# Two helices against a Nudix hydrolase domain: worked questions

The target is a Nudix hydrolase domain-containing protein from Candidatus Komeilibacteria.

Target sequence: MKDLFYKFIHPFRRVYWFIVRPNTRGVKGIPIHGNSVLMIKNSYVRNKYWTFPGGRIKRGEDPRQAAHRETREEVGIDSKQYHFLHTYKNIKEHKRDTVYVFTTVVDSDSFKIDTAEVLEAQWFTIDALPAFLSPSIPQYIPLLKNRVHETDKNKF

Starting binder, the first template: HEEDEEMSREEEREFLEFLLRMLKALERVFQQQRQEDLQELQQIIEEDGGENEETEGILQQFQQQQQQESQQRQQQIRKQEEEINAALAAL

Backbone model:
């Protein structure tokens, strides 16, 4: 009994890990104004990378609704039209998140941060993004540039 | 004692067989999660107006990533099954 238990405890714990730590679902909502995007720094993250508004999708909540809710809560933008941009898996600290990224075009550069969750927010032109980006962002920068440039051209 | 050894051997067999059943249940859970994830992405794309060249590429990459993750999990499960079956055969 003792030898069998120790022989299988490590492999079993690895498989059990996939069960006990279920995949979570997350969103990013990227406000676009002109040729610029709104980025934030979260107050609760040690690495002060620039990222986009976002958070977890609640049970029974549609991903697009979650992008709207999180963007409204974090930066005060109550835009209603979110368009899909990209999806990726975020493997961090033994968590496996599926993240859906949406964009929303806004008519104003006004925002109001929730200081409990957001340390800082700033507009950046898409061609001059900051150097310290969340590691997940480079994978969809080309898609985002195209979306921003396409949106800007349609205004003229 | 032989009785103690025989009882322990039967308990070991039941435990190992339980682990095999649990591994099969884990496989089913993972397969269902993958199907649900794919269906959610497909729904998001449909709500945006359906597939185009850009979202078609995103969907293909997502499915390739799901396949790679599935293969890695299958390899881990098969390795565990082999060790458990070897232990069962030694009883």
């Amino acid at each position: 009994m003792k030898d069998l238990f120790y022989k299988f405890i490590h492999p079993f714990r690895r498989v059990y890990w996939f069960i006990v730590r279920p995949n979570t679902r997350g969103v990013k909502g990227i406000p676009i104004h002109g040729n610029s995007v709104l980025m934030i720094k979260n107050s609760y993250v040690r690495n002060k990378y620039w990222t986009f508004p976002g958070g977890r999708i609640k049970r029974g909540e549609d991903p697009r609704q979650a992008a709207h809710r999180e963007t409204r809560e974090e930066v005060g933008i109550d835009s209603k039209q979110y368009h899909f941009l990209h999806t990726y898996k975020n493997i961090k600290e033994h968590k496996r998140d599926t993240v859906y990224v949406f964009t929303t075009v806004v008519d104003s550069d006004s925002f109001k941060i929730d200081t409990a969750e957001v340390l800082e927010a700033q507009w950046f032109t898409i061609d001059a993004l900051p150097a310290f980006l969340s590691p997940s962002i480079p994978q969809y920068i080309p898609l985002l540039k195209n979306r921003v440039h396409e949106t800007d051209k349609n205004k003229f | 004692h032989e009785e103690d050894e025989e009882m322990s051997r039967e308990e070991e067999r039941e435990f190992l067989e339980f682990l095999l059943r649990m591994l099969k249940a884990l496989e089913r859970v993972f397969q269902q999660q993958r199907q649900e994830d794919l269906q959610e992405l497909q729904q998001i794309i449909e709500e945006d107006g359906g597939e185009n060249e850009e979202t078609e590429g995103i969907l293909q990459q997502f499915q390739q990533q799901q396949q790679q993750e599935s293969q890695q999990r299958q390899q881990q499960i098969r390795k565990q099954e082999e060790e458990i079956n070897a232990a069962l055969a030694a009883l």

Every structure and every binding effect described here is computed, not measured.

## The F8 and R64 ends

Is L16→V + E54→D expected to increase the binder's affinity for the target? No; no real change is predicted, and the template stays. In the template, L16 on helix 1 packs on the target's F8, and E54 on helix 2 packs on its L143. V16 packs on target L4 instead, D54 hardly reaches L143, and the binder's I77 gains target I19. Both edits shorten a side chain but keep its character, which may be why little changes.

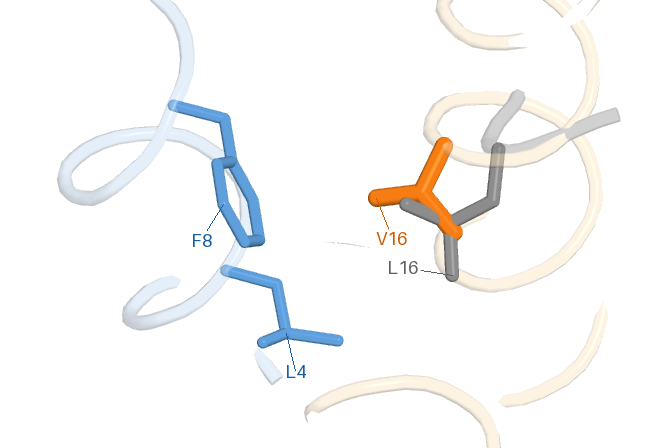
Close-up of L16→V, with the old side chain in gray, the new one in orange and the target's L4 and F8 in blue. Each close-up shows one of several predicted models, with close polar atoms joined by dashes; the discussion ignores those that don't recur across predictions.

Does E12→Q + D48→R + F62→Y + A87→V affect how the binder binds the target? It seems to: binding is predicted to weaken greatly, so the template stays. The model finds no dependable placement, so no new contacts can be read. In the template, E12 hydrogen-bonds to the backbone of target M1, D48 forms a salt bridge with target R64, F62 packs on target T87 and K89, and A87 sits on target F8. D48→R is a likely contributor, since it sets a positive charge where the template pairs a negative one with R64, but nothing isolates it.

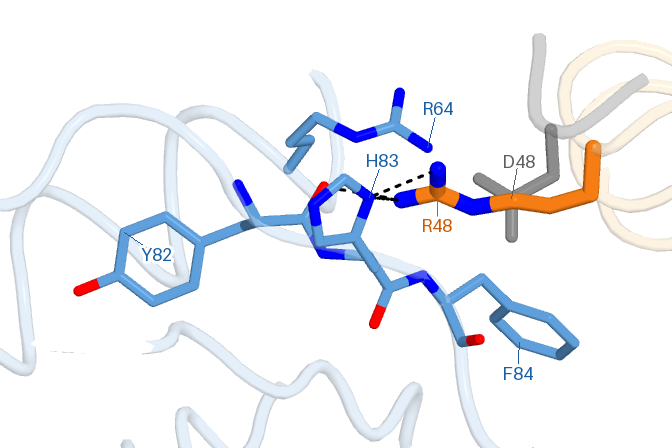
Close-up of D48→R with the target's R64, Y82, H83 and F84.

If M22→I + E40→D + E47→I + Q80→L were the only difference from the template, would binding remain the same? No, it is predicted to decrease, and the template is kept. On helix 1, E40 has a salt bridge with target R25, a hydrogen bond to target Y100 and packing on P63; D40 only grazes Y100. I47 loses E47's salt bridge with target R64, and I22 leaves target F12 for faint contact with V15 and I19. On helix 2, L80 keeps target P11 and adds R14 and V15. That extra packing probably doesn't repay two lost salt bridges.

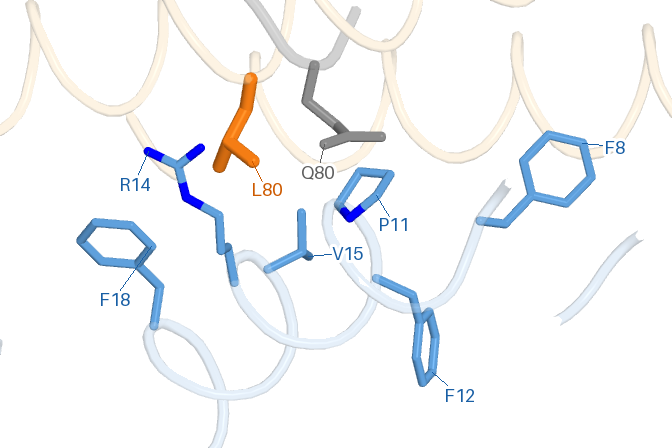
Close-up of Q80→L with the target's F8, P11, F12, R14, V15 and F18.

## The L4 and R64 edges

Is E12→Q + R34→Q likely to strengthen binding? Yes, the prediction is better binding, and this candidate becomes the new template. Q12 gives up the hydrogen bond to target M1 but still packs on target L4. Position 34 has no steady target contact before or after. Elsewhere, the binder's F15 gains target L4, L19 gains F8 and L26 gains F12. This added greasy packing may help, though the contacts don't show why these two edits should bring it about.

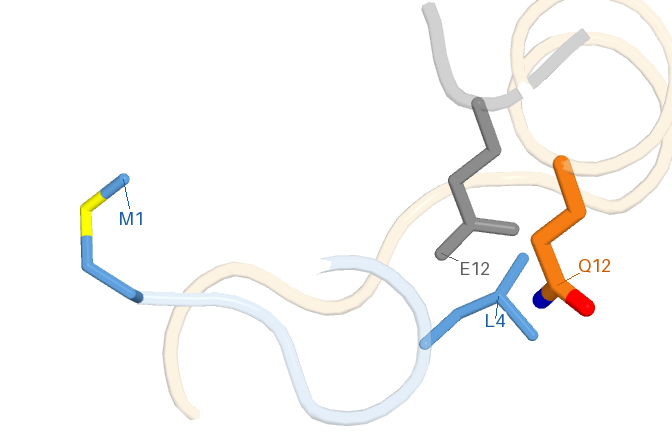
Close-up of E12→Q with the target's M1 and L4.

What is the expected effect of E47→D + Q65→H on binding? Essentially none is predicted, and the template stands. D47 loses E47's salt bridge and hardly touches target R64, while Q65's faint contact with target K89 disappears in H65. The binder's T55 gains target F84 and R73 gains I19, but F15 leaves L4 and L19 leaves F8. Aspartate keeps a negative charge near R64, which may soften the loss.

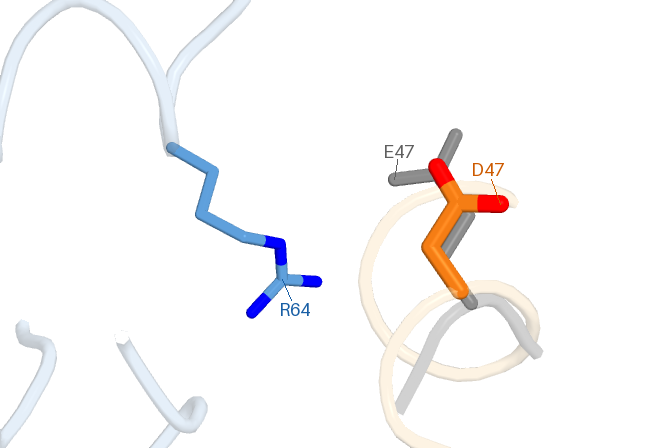
Close-up of E47→D with the target's R64.

## Around K89 and I19

Is D37→N + F62→M + Q76→N + A87→R expected to increase affinity? No; a large decrease is predicted, and the template is unchanged. D37's salt bridge with target K89 gives way to N37's weak touches on R25 and Y100. M62 keeps F62's target contacts, T87 and K89, and adds Y88. N76 loses a faint contact with target V15 and F18, and R87 only brushes F8, where A87 packs. The whole binder also shifts. Asparagine has no charge to offer K89, a plausible part of the loss, but the four edits can't be separated.

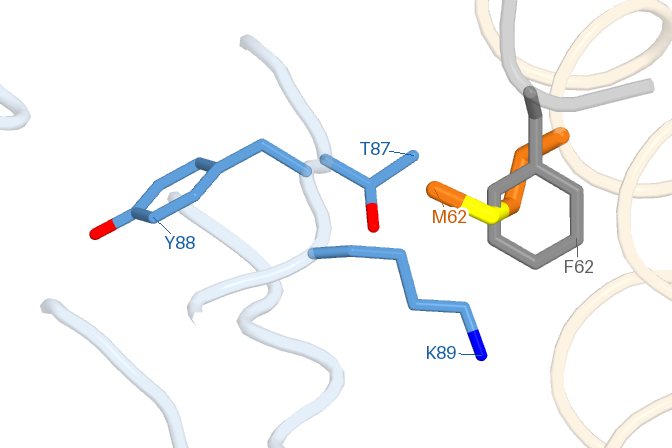
Close-up of F62→M with the target's T87, Y88 and K89.

Does E5→P + M7→Q + Q12→R change how the binder binds? It doesn't appear to: predicted binding is about the same, and the template remains. R12 keeps target L4, adds M1 and forms a salt bridge with target D3. P5 loses a faint touch on target K2, and position 7 has no steady contact either way. Meanwhile, Q80 loses its hydrogen bond to the backbone of target P11. The new charge pair may simply be offset by such losses.

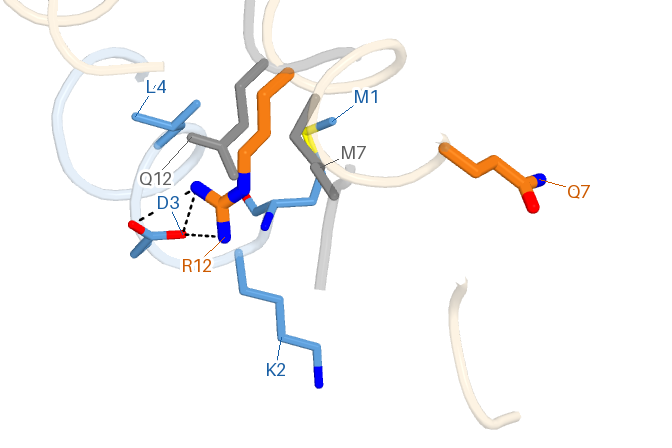
Close-up of Q12→R and M7→Q with the target's M1, K2, D3 and L4.

If L26→K + Q66→E + E83→Q were the only difference from the template, would binding stay the same? No, it is predicted to increase, and this candidate becomes the new template. L26 packs on target F12, Y16 and I19; K26 keeps I19 and hydrogen-bonds to its backbone. E66 gains a salt bridge with target K89, and Q83 a hydrogen bond to the backbone of target P11. The binder shifts, bringing M7, Q12 and F15 onto target F8. Giving K89 an opposite charge probably helps, but the edits arrive together.

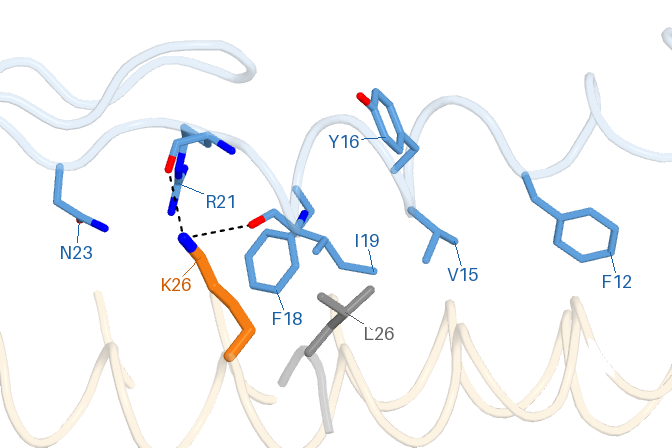
Close-up of L26→K with the target's F12, V15, Y16, F18, I19, R21 and N23.

## R25, P63 and Y100

Is E40→I + Q76→E + Q80→A likely to strengthen binding? Probably not; the prediction is neutral, and the template stays. I40 loses E40's salt bridge with target R25 and hydrogen bond to Y100, yet still packs on R25, P63 and Y100. The binder's E36 and D37 now form salt bridges with R25. E76 loosens its hold on target F18, and A80 stays on V15. The neighboring acids may make up for the charge lost at 40.

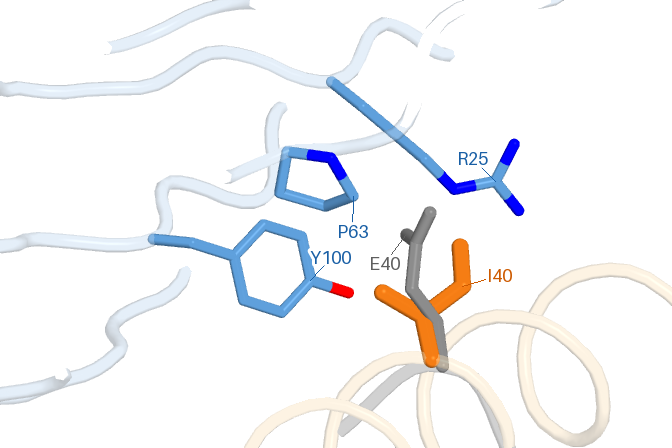
Close-up of E40→I with the target's R25, P63 and Y100.

What is the expected effect of E5→D + Q12→K + K26→L + L41→A? A large loss of binding is predicted, and the template is kept. L26 loses K26's hydrogen bond to the backbone of target I19, though it packs on F18 and I19. A41 drops target F84 and hardly touches T87 and Y100, all three of which L41 covers. D5 packs on target M1, and K12 stays on F8. Alanine is probably too small to fill leucine's place, but its share of the loss is unknown.

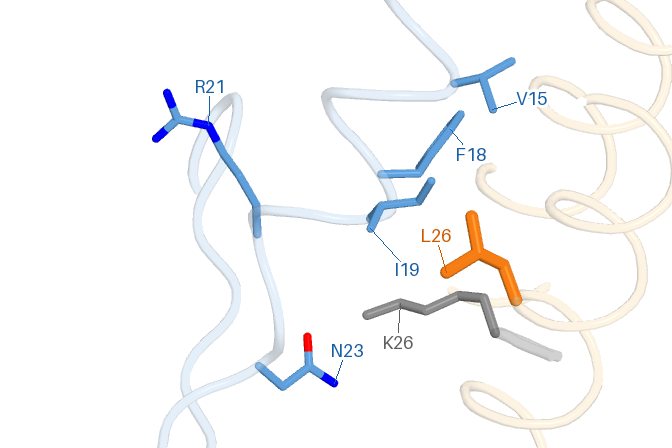
Close-up of K26→L with the target's V15, F18, I19, R21 and N23.

Is M22→A + Q33→N + E40→I + R73→F expected to increase affinity? Yes, an increase is predicted, and this candidate becomes the new template. A22 still packs on target I19, and F73 packs on F18, as R73 does. N33 stays on target N23 while its backbone hydrogen-bonds to R25. I40 again trades polar contacts for packing on R25, P63 and Y100, with E36 and D37 forming salt bridges with R25. A ring at 73 suits the aromatic F18, a possible but unisolated source of the gain.

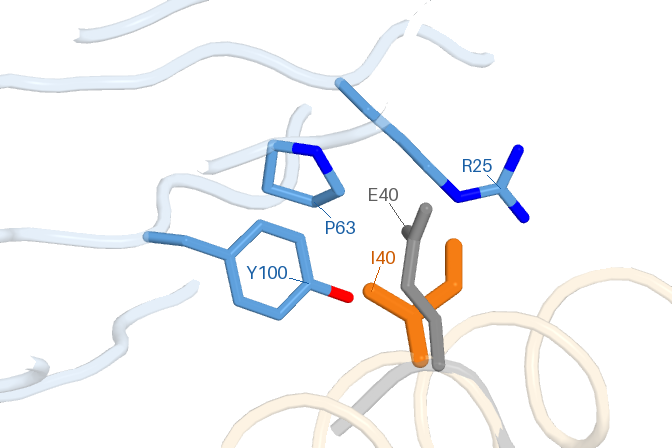
Close-up of E40→I with the target's R25, P63 and Y100.

Does E6→D + E36→Y + I44→Q + Q83→N affect how the binder binds? It seems to: binding is predicted to weaken greatly, and the template stays. Y36 packs on target R25 but loses E36's salt bridge. Q44 gains a side-chain hydrogen bond to target R64 and keeps P63, F84 and F102, but loses Y100. N83 loses the hydrogen bond to the backbone of target P11, and D6 makes only faint contact. A polar side chain among greasy neighbors at 44 may cost more than its new bond returns.

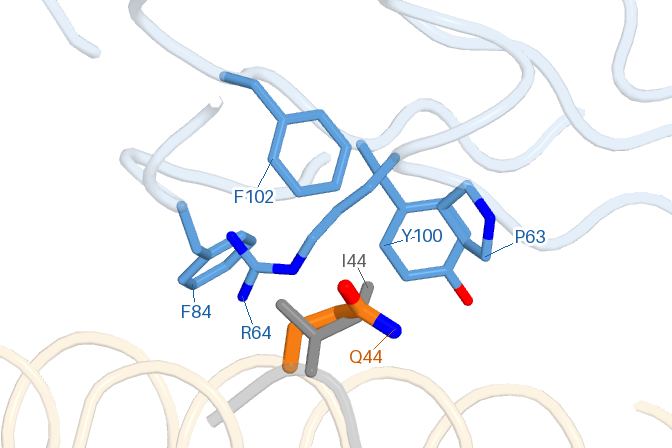
Close-up of I44→Q with the target's P63, R64, F84, Y100 and F102.

## The F18 and K89 faces

If E5→G + N52→T + Q80→A were the only difference from the template, would binding remain the same? Yes, roughly, by prediction, and the template is unchanged. G5 loses target Y6, position 52 touches nothing steadily, and A80 keeps target V15 but drops F18. The binder's L19 and L23 also leave V15. With only losses to see, the contacts don't explain the even prediction.

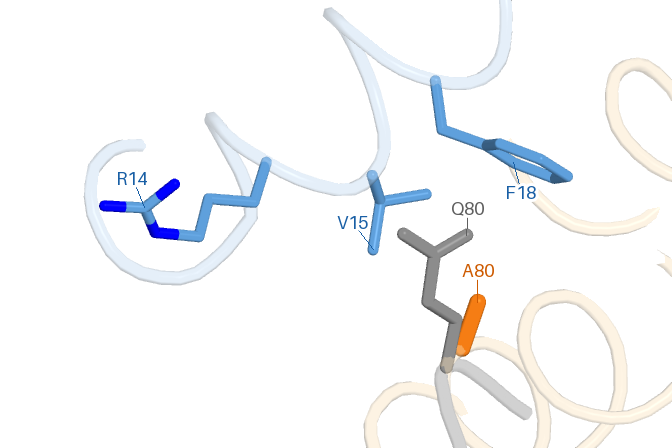
Close-up of Q80→A with the target's R14, V15 and F18.

Is L19→N + E47→T + E54→Q + F62→W likely to strengthen binding? No, it is predicted to weaken it greatly, and the template stays. L19 packs on target F12 and V15; N19 only brushes Y16. T47 packs on target R64 without E47's salt bridge, and Q54 holds L143. W62 keeps target T87, K89 and T98 and adds Y88. Polar asparagine in a greasy spot is a likely contributor, though not an isolated one.

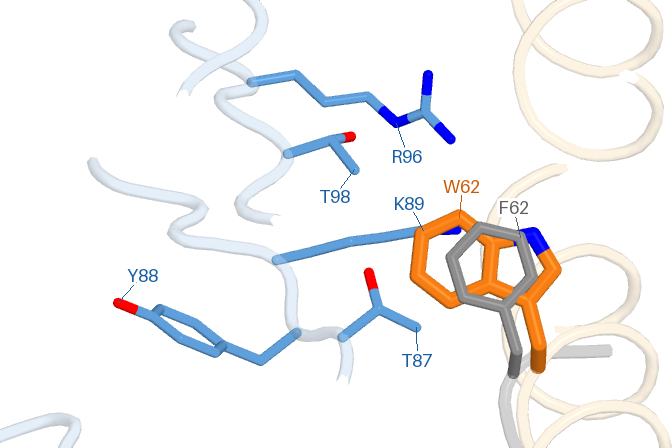
Close-up of F62→W with the target's T87, Y88, K89, R96 and T98.

What is the expected effect of E3→S + Q65→E + I77→L on binding? A decrease is predicted, and the template is kept. Positions 3 and 65 have no steady target contact before or after. L77 barely touches target F18, on which I77 packs. The binder's F15 also leaves target F12, L16 leaves F8, and D37 loses its salt bridge with R96. Leucine is as greasy as isoleucine but differently shaped, which may explain the looser fit at F18.

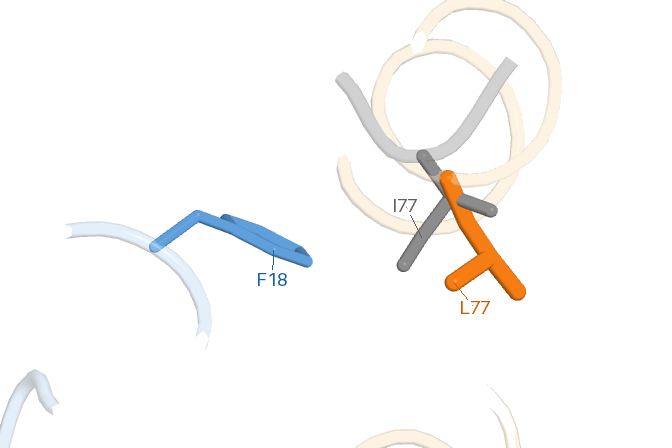
Close-up of I77→L with the target's F18.

## The whole interface

The best design overall is the template set by M22→A + Q33→N + E40→I + R73→F, which also carries E12→Q, R34→Q, L26→K, Q66→E and E83→Q. Its predicted binding is far stronger than the starting binder's.

Final binder: HEEDEEMSREEQREFLEFLLRALKAKERVFQQNQQEDLQILQQIIEEDGGENEETEGILQQFQQQEQQESQQFQQQIRKQEEQINAALAAL

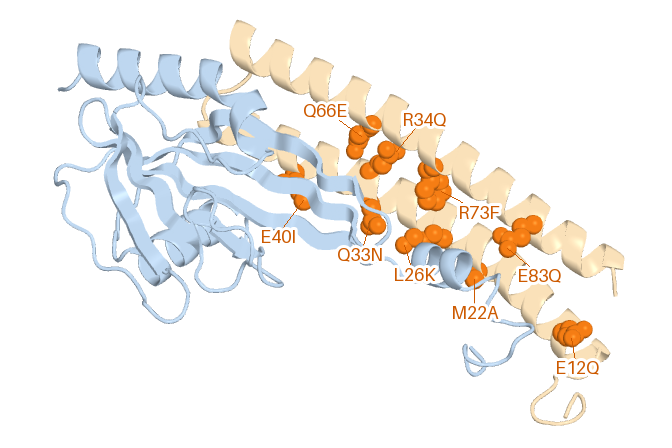
The whole final complex, with the target in pale blue, the binder in pale orange and the side chains that differ from the start as orange spheres.

## What this target wants from a binder

The predictions favor a greasy stripe on helix 1. F15, L16, L19 and L23 cover the target's F8, F12, V15 and F18, while I40, L41 and I44 cover P63, F84 and Y100. L16 tolerates valine, but polar or much smaller side chains at 19, 41 and 44 appear only in losing sets.

Around that stripe, the target's positive residues call for acids: E36 and D37 near R25, K89 and R96, D48 at R64, and E66 at K89. Avoid placing a positive charge at 48 or removing the charge at 36 or 37. E47 is less strict, since aspartate there is predicted to be neutral. K26 and Q83 suit the exposed backbone at I19 and P11.

On helix 2, F73 and I77 suit F18, and 80 accepts alanine. Keep F62 and A87: every replacement tried there falls in a candidate with a large predicted loss of binding, though always alongside other edits, so these lessons, like most here, remain tentative.